# Mutational analysis of a minibinder against a homeobox-leucine zipper protein

The target was a homeobox-leucine zipper protein from malvids, or possibly one domain of it.

Target sequence: MDFQSQKLYSPKFNKKRLNQEQVRLLERSFIANKKLEPELKLQLANQLGVLPRQVAIWYQNKRARWKTQSLELDYNTLQVKLDNALSEKRRLEKDVKYLQEELRKAQEMMFAMNSTQRDYISSSPTTTKSSAA

Starting binder sequence: QKFTIKQLFRLMDRIFDIIEENDDDDDDEIDDLKKQLKEIIRENEDVLDPEFVQFAKEFFFDAFDDD

Here is the predicted structure of the unmutated complex.
């Protein structure tokens, strides 16, 4: 077997582009059967007028792209879930901040009421004192 | 981490587009994209699915590592 001869005929020199009809047939085949058995490979190659190796490469690339698209979908789904969780976290943080401020206001009101009561009690026995000087 | 996972998918999608266009088999652009992809995978290996990382190594990089 002459490897140099085969390299001279390799894809860059004799590359045959698949037309739209050939691609549609391959895509229908892939949808029906993700696995490329040897018999199916030969059948498709004969039907398309291409080498069995070209069918195999197309299938390999299609499976790879399909797996990558599936991972991207999973990632996007997780990203949406993360965004939703972060939004809920922000909402809860606002609620905590609001409740903390309401607590502070209630404590100030109670302090002011106690200060008024303390001033009233403390001033009962009062001595007038001279001003400064 | 210098690249986002979004960039990972964009690079892979571009490589698949070039492969499907079957146009000149532009080795320079594909090689550059594969180098960028290799770096992103290495930097994000901790958060990527180990089976996907193995798939990417086998499909995109015949010699992804040197032993």
């Amino acid at each position: 077997m002459d490897f140099q001869s085969q390299k001279l005929y390799s894809p860059k020199f004799n590359k045959k582009r698949l037309n739209q009809e050939q691609v549609r047939l391959l895509e229908r085949s892939f949808i029906a059967n993700k696995k490329l058995e040897p018999e199916l490979k030969l059948q498709l190659a004969n039907q398309l007028g291409v080498l069995p190796r070209q069918v195999a490469i197309w299938y390999q690339n299609k499976r790879a792209r399909w797996k990558t698209q599936s991972l991207e979908l999973d990632y996007n789904t997780l990203q949406v879930k993360l965004d939703n969780a972060l939004s809920e976290k922000r909402r809860l943080e606002k609620d905590v901040k609001y409740l903390q401020e309401e607590l502070r206001k209630a404590q100030e009101m109670m302090f002011a009421m106690n200060s008024t009561q303390r001033d009233y009690i403390s001033s009962s026995p009062t001595t007038t004192k001279s001003s400064a000087a | 981490q210098k690249f986002t996972i979004k960039q990972l998918f964009r690079l892979m999608d571009r490589i698949f587009d070039i492969i499907e266009e079957n146009d000149d088999d532009d080795d320079d652009e594909i090689d550059d994209l594969k180098k960028q992809l290799k770096e992103i995978i290495r930097e994000n290996e901790d958060v990527l699915d180990p089976e996907f990382v193995q798939f990417a190594k086998e499909f995109f990089f015949d010699a992804f590592d040197d032993d």

All structures and binding changes described here came from computational prediction, and none was measured experimentally.

## 1. p.Phe55Tyr and p.Phe59Tyr

Introducing p.Phe55Tyr and p.Phe59Tyr into the starting binder, the first template, gave a large predicted loss. Both phenylalanines lay in the binder's third helix, Phe55 against target Ala64 and Lys67, and Phe59 against target Gln60, Asn61 and Ala64. The mutant could not be docked reliably. The added hydroxyls may have been hard to bury, but neither could be blamed individually.

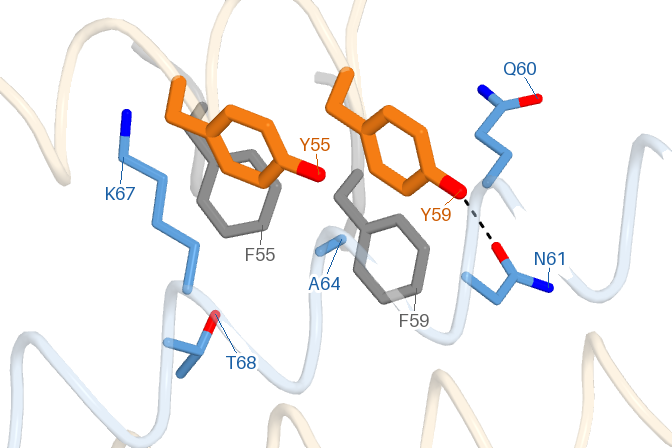
Mutations p.Phe55Tyr and p.Phe59Tyr near target Gln60, Asn61, Ala64, Lys67 and Thr68, with old side chains gray, new ones orange and target residues blue. Only one of the repeated predictions is pictured each time, with dashes for its possible hydrogen bonds; the text goes by what most predictions agree on, which may be fewer bonds.

## 2. p.Ile5Val

The p.Ile5Val mutation, in the first helix, was predicted to be harmful. Valine still met target Tyr75, but the binder shifted: its Asp13 lost a salt bridge to target Arg65, while its Arg10 gained one to target Glu72 and its Phe16 reached target Asn61. The shorter side chain may have seated this end of the helix less well.

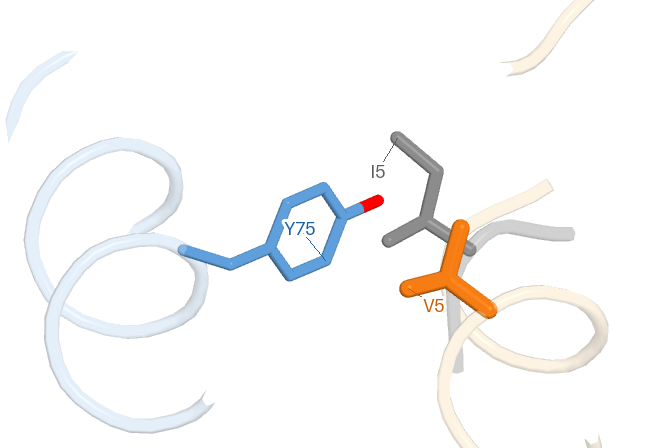
Mutation p.Ile5Val beside target Tyr75.

## 3. p.Ile5Met and p.Phe16Trp

With p.Ile5Met and p.Phe16Trp, predicted affinity was lower. Methionine preserved the contact with target Tyr75. Phe16, also in the first helix, had rested on target Ala64, Arg65 and Thr68; tryptophan kept these, reached Asn61 and hydrogen-bonded to Thr68. The contacts did not account for the loss.

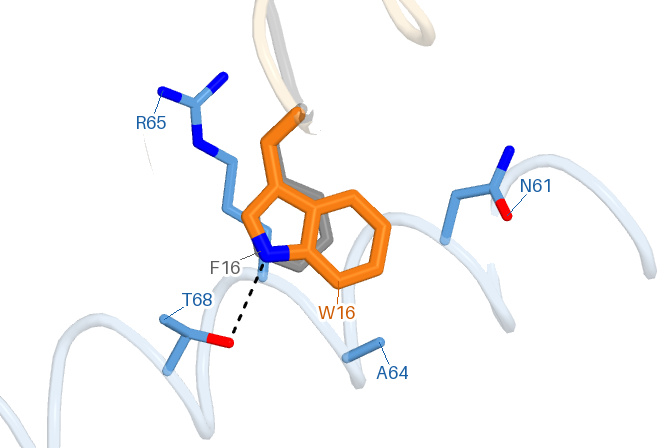
Mutation p.Phe16Trp with target Asn61, Ala64, Arg65 and Thr68.

## 4. p.Phe16Tyr

The p.Phe16Tyr mutant underperformed the template in silico. Tyrosine retained the phenylalanine's packing and added hydrogen bonds to target Thr68 and the Ala64 backbone, while binder Asp13 came close to the like-charged target Glu72. That repulsion, or the cost of stripping water from the hydroxyl, may have outweighed the new bonds.

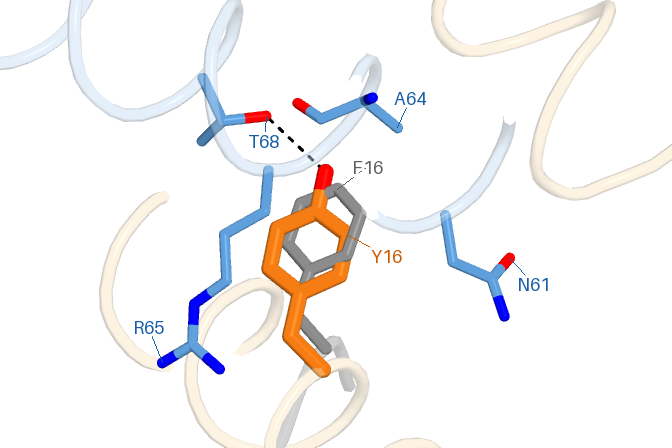
Mutation p.Phe16Tyr among target Asn61, Ala64, Arg65 and Thr68.

## 5. p.Asp24Glu and p.Phe52Glu

Combining p.Asp24Glu with p.Phe52Glu was predicted to be very harmful, and no dependable complex emerged. Binder Asp24, in a loop, had held no stable contact, whereas Phe52, in the third helix, had leaned on target Leu71. Placing a charge against leucine was the likelier cause, although the mutations were not separated.

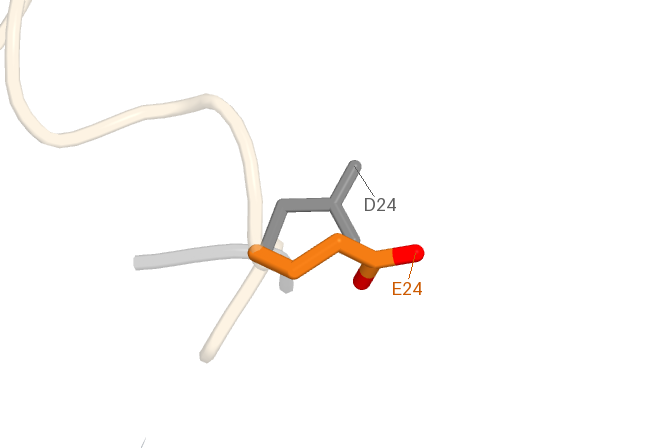
Mutation p.Asp24Glu, with the mutant superposed on the template's pose and no target residue near enough to draw.

## 6. p.Phe16Gln

The p.Phe16Gln mutant was predicted to bind far more weakly. Glutamine lay against target Asn61 and Arg65, with backbone-mediated hydrogen bonds to both, but gave up the ring's packing on Ala64 and Thr68. A polar amide was probably a poor cover for these small, methyl-bearing residues.

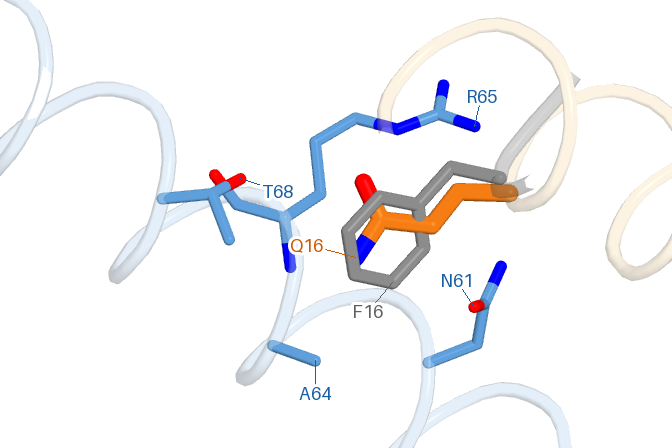
Mutation p.Phe16Gln facing target Asn61, Ala64, Arg65 and Thr68.

## 7. p.Asp17Gln

A large predicted loss followed p.Asp17Gln. This first-helix aspartate had formed a salt bridge with target Arg65, which neutral glutamine only grazed. The binder also moved, and its Phe55 left target Lys67. The charge pair therefore seemed to help hold the whole binder in position.

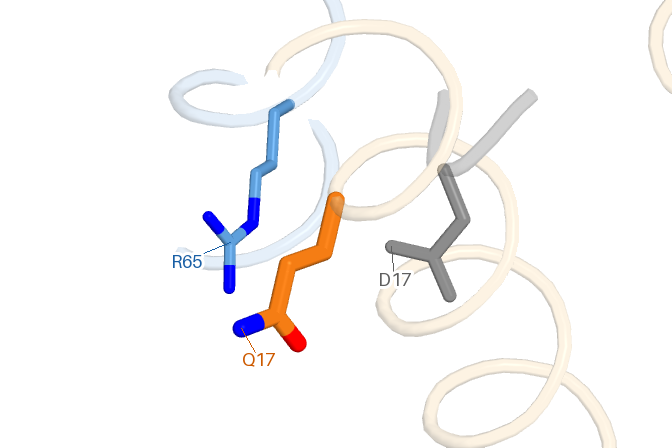
Mutation p.Asp17Gln beside target Arg65.

## 8. p.Asp25Glu

The loop mutation p.Asp25Glu was predicted to be harmless. Aspartate had paired with target Lys15, while the longer glutamate found no lasting partner. That salt bridge, probably exposed to water, appeared to contribute little. With no gain, the template was retained.

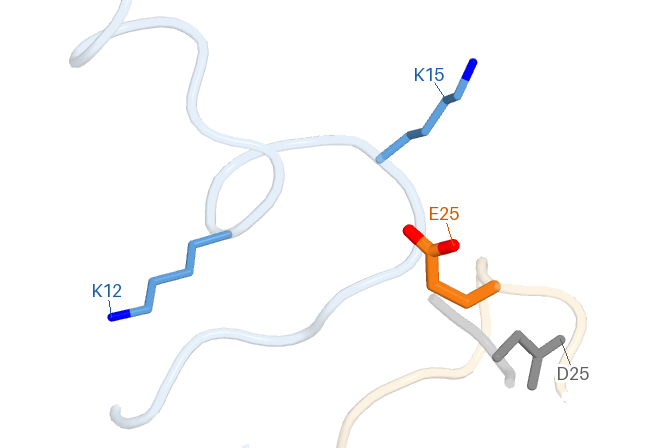
Mutation p.Asp25Glu near target Lys12 and Lys15.

## 9. p.Phe16Trp

On its own, p.Phe16Trp lowered predicted affinity sharply. The indole touched target Asn61, Ala64 and Arg65 but not Thr68, and binder Ile19 lost its packing on target Asn61, suggesting that the ring was too bulky. The milder loss in mutant 3 hinted that methionine at position 5 had partly compensated.

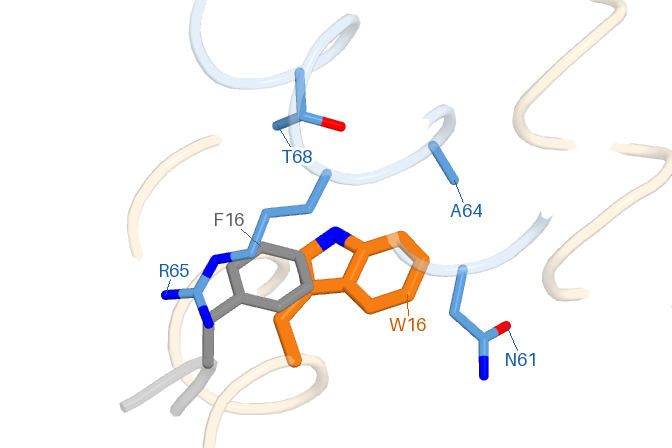
Mutation p.Phe16Trp against target Asn61, Ala64, Arg65 and Thr68.

## 10. p.Lys6Tyr and p.Phe16Asn

The mutant carrying p.Lys6Tyr and p.Phe16Asn fell far below the template in silico. Binder Lys6, in the first helix, had only brushed target Tyr75, and tyrosine made no persistent contact. Asn16 touched target Arg65 and hydrogen-bonded to Thr68 but left Ala64. As the binder shifted, its Asp13 lost target Arg65 and approached Glu72, and its third-helix contacts rearranged. The result echoed mutant 6, though the second mutation prevented firm attribution.

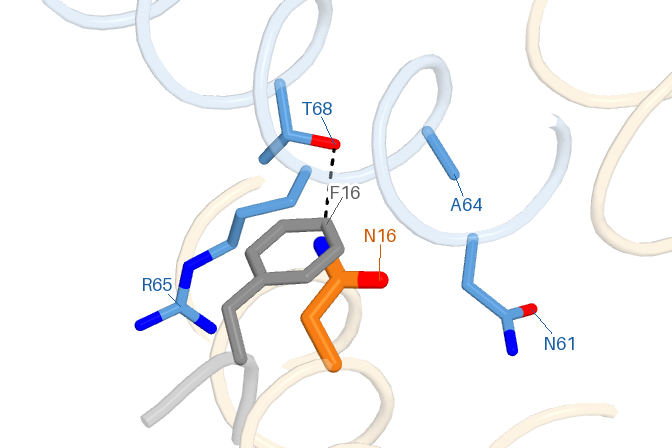
Mutation p.Phe16Asn with target Asn61, Ala64, Arg65 and Thr68.

## 11. p.Phe55Trp

The p.Phe55Trp mutation brought a large predicted loss. The model could no longer place the binder with confidence, so no new contacts could be read. The space that phenylalanine had occupied against target Ala64 and Lys67 may have been too small for an indole.

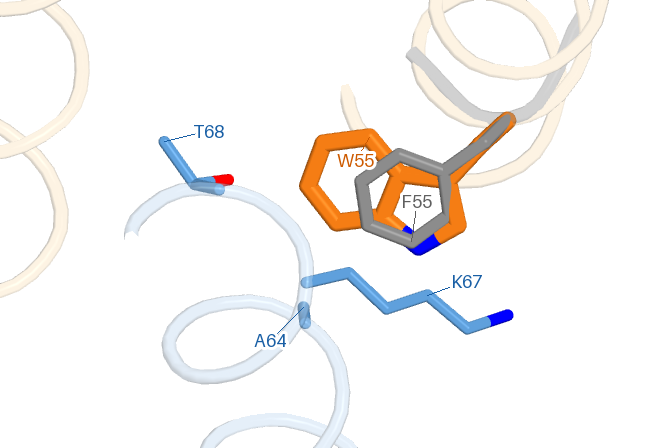
Mutation p.Phe55Trp, superposed on the template's pose, near target Ala64, Lys67 and Thr68.

## 12. p.Phe9Tyr

For p.Phe9Tyr, predicted affinity was much lower, and the binding mode became uncertain. Phe9, in the first helix, had nestled among target Leu71, Glu72 and Tyr75. Since only a hydroxyl was added, this site seemed to lack either room or a partner for a polar tip.

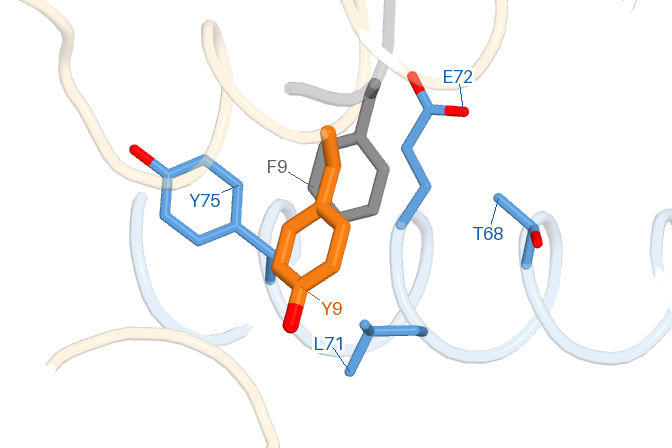
Mutation p.Phe9Tyr, overlaid on the template's pose, among target Thr68, Leu71, Glu72 and Tyr75.

## 13. p.Ile19His and p.Phe55Tyr

Together, p.Ile19His and p.Phe55Tyr were predicted to be strongly harmful, leaving no credible docking. Binder Ile19, late in the first helix, had packed against target Asn61, and Phe55 against target Ala64 and Lys67. Tyr55 was shared with mutant 1 and thus suspect, but it was never tested alone.

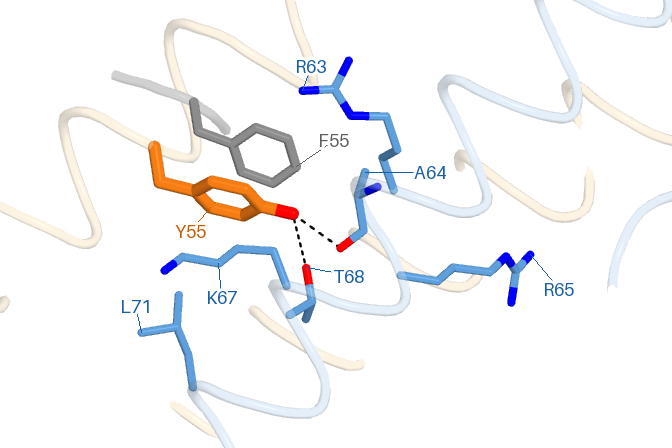
Mutation p.Phe55Tyr near target Arg63, Ala64, Arg65, Lys67, Thr68 and Leu71.

## 14. p.Phe55His

The p.Phe55His mutant was predicted to bind more tightly and became the template. Histidine kept the packing on target Ala64 and Lys67, reached Leu71 and hydrogen-bonded to Thr68. Its compact ring apparently supplied a polar partner without the bulk of tyrosine or tryptophan.

The binder also resettled. Its Phe16 gained packing and a backbone hydrogen bond with target Asn61, while its Phe59 left target Gln60 and Asn61. Binder Asp13 lost its bridge to target Arg65 and moved near Glu72, so the predicted gain came despite a less favorable charge arrangement.

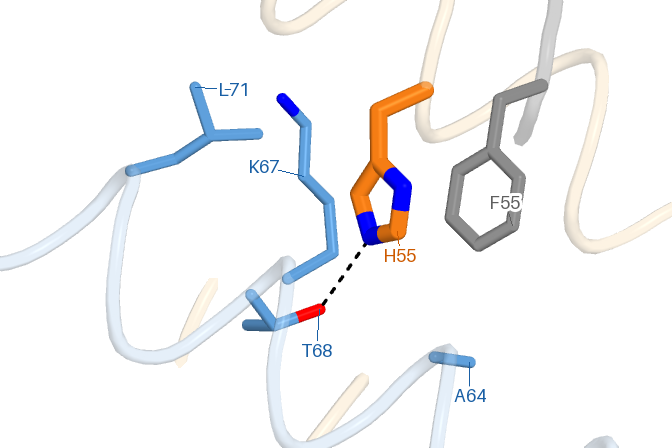
Mutation p.Phe55His with target Ala64, Lys67, Thr68 and Leu71.

## 15. p.Phe16Leu and p.Asp23Asn

Adding p.Phe16Leu and p.Asp23Asn to the His55 template produced a predicted gain, and both were carried forward. Leucine released target Thr68 but kept the packing on Asn61, Ala64 and Arg65 and the backbone hydrogen bonds. Binder His55 now also packed on Thr68, Phe59 reached target Arg63, and Asp13 recovered its bridge to target Arg65.

In the binder's loop, Asp23 had touched target Arg17 and Leu18 and hydrogen-bonded to the Leu18 backbone. Asparagine stayed on Leu18 but bonded to the backbone of target Lys16 instead. Unlike earlier replacements at position 16, leucine was both compact and nonpolar, which may have allowed a closer fit, but neither mutation could be credited alone.

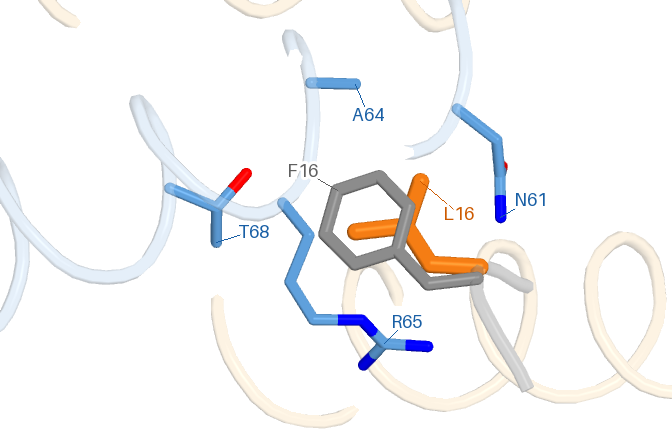
Mutation p.Phe16Leu beside target Asn61, Ala64, Arg65 and Thr68.

## 16. p.Asp13Tyr and p.His55Ser

The pair p.Asp13Tyr and p.His55Ser underperformed the new template badly in silico, yielding no trustworthy complex. Tyrosine removed the acid near target Glu72, but with it the salt bridge to Arg65. Serine was probably too short to span target Ala64, Lys67, Thr68 and Leu71 as histidine had. Either change could have been responsible.

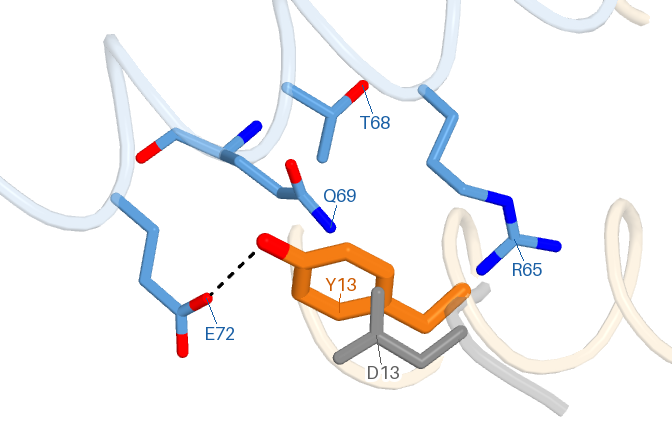
Mutation p.Asp13Tyr near target Arg65, Thr68, Gln69 and Glu72.

## 17. p.Phe59Gln

With p.Phe59Gln, the binder was predicted to bind more weakly. The ring had covered target Gln60, Arg63 and Ala64, whereas glutamine reached only Ala64, and binder Asn23 lost its bond to the target Lys16 backbone. A broad nonpolar face seemed better suited to the aliphatic stems of these target side chains.

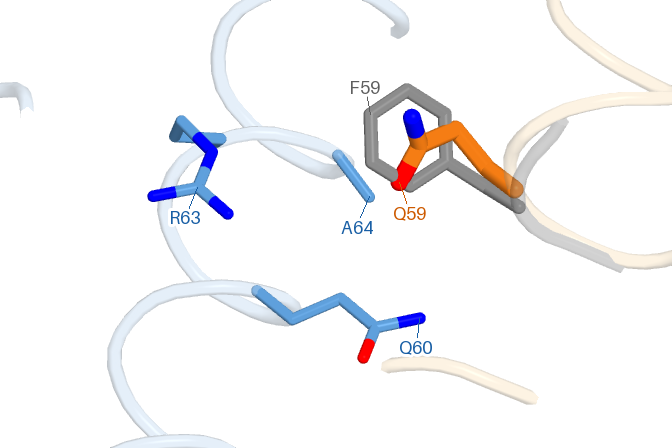
Mutation p.Phe59Gln with target Gln60, Arg63 and Ala64.

## 18. p.Lys2Arg

The p.Lys2Arg mutation left predicted affinity essentially unchanged and was not adopted. At the binder's N-terminus, neither basic side chain engaged the target consistently.

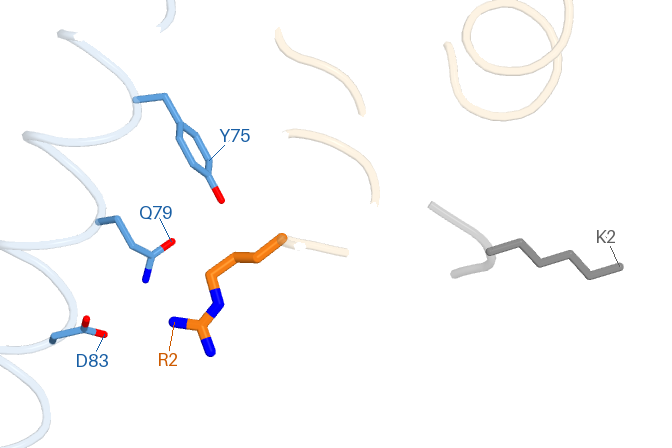
Mutation p.Lys2Arg, with the old binder superposed on the new pose, near target Tyr75, Gln79 and Asp83.

## 19. p.Asp62Lys

The charge reversal p.Asp62Lys was predicted to be neutral, and the template stood. Neither residue at this loop position near the binder's C-terminus held a target contact, which probably explained the tolerance.

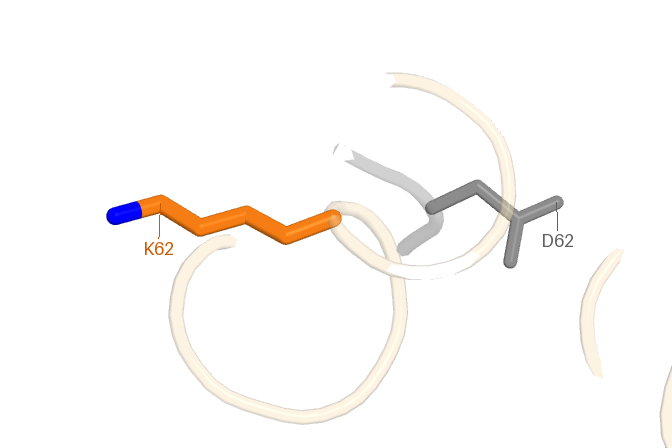
Mutation p.Asp62Lys, with no target residue within drawing range.

## Final design and preferences of the target

The best design was mutant 15, carrying p.Phe16Leu, p.Asp23Asn and p.Phe55His. It far outperformed the starting binder in silico, and its interface was modelled with confidence.

Final binder sequence: QKFTIKQLFRLMDRILDIIEENNDDDDDEIDDLKKQLKEIIRENEDVLDPEFVQHAKEFFFDAFDDD

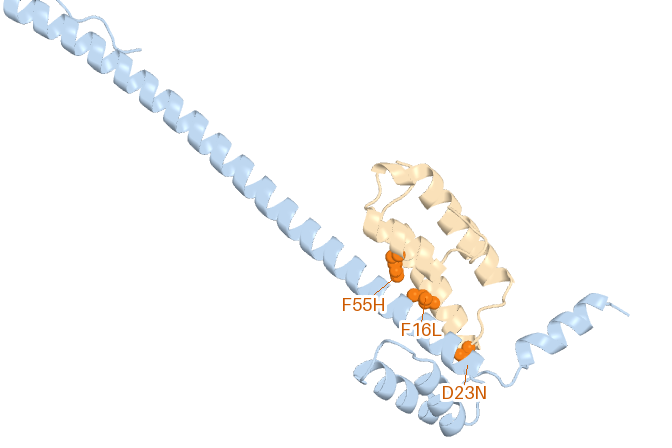
The final complex, with the target pale blue, the binder pale orange and side chains differing from the start shown as orange spheres.

The predictions favored closely fitted nonpolar side chains along the target's helical face from Gln60 to Tyr75. These were binder Ile5 on Tyr75, Phe9 among Thr68, Leu71, Glu72 and Tyr75, and Phe59 over Gln60, Arg63 and Ala64. Position 16, over target Asn61, Ala64 and Arg65, suited a nonpolar residue no larger than phenylalanine, with leucine in the best design. Position 55 did best with histidine, a small ring able to both pack and hydrogen-bond to target Thr68.

The predictions also favored acid facing target Arg65, most clearly binder Asp17, accompanied by Asp13 and Glu20. Binder Asn23 bonded to the target's loop backbone, and outer salt bridges, such as binder Asp24 and Asp25 to target Arg53, completed the interface, although their worth was not isolated.

The changes to avoid, by these predictions, were shortening Ile5, neutralizing Asp17, placing tryptophan at 16 or 55, tyrosine at 9 or 16, or glutamine at 16 or 59. An extra hydrogen bond did not by itself signal a predicted gain, and seemed useful only when the side chain also fitted its site.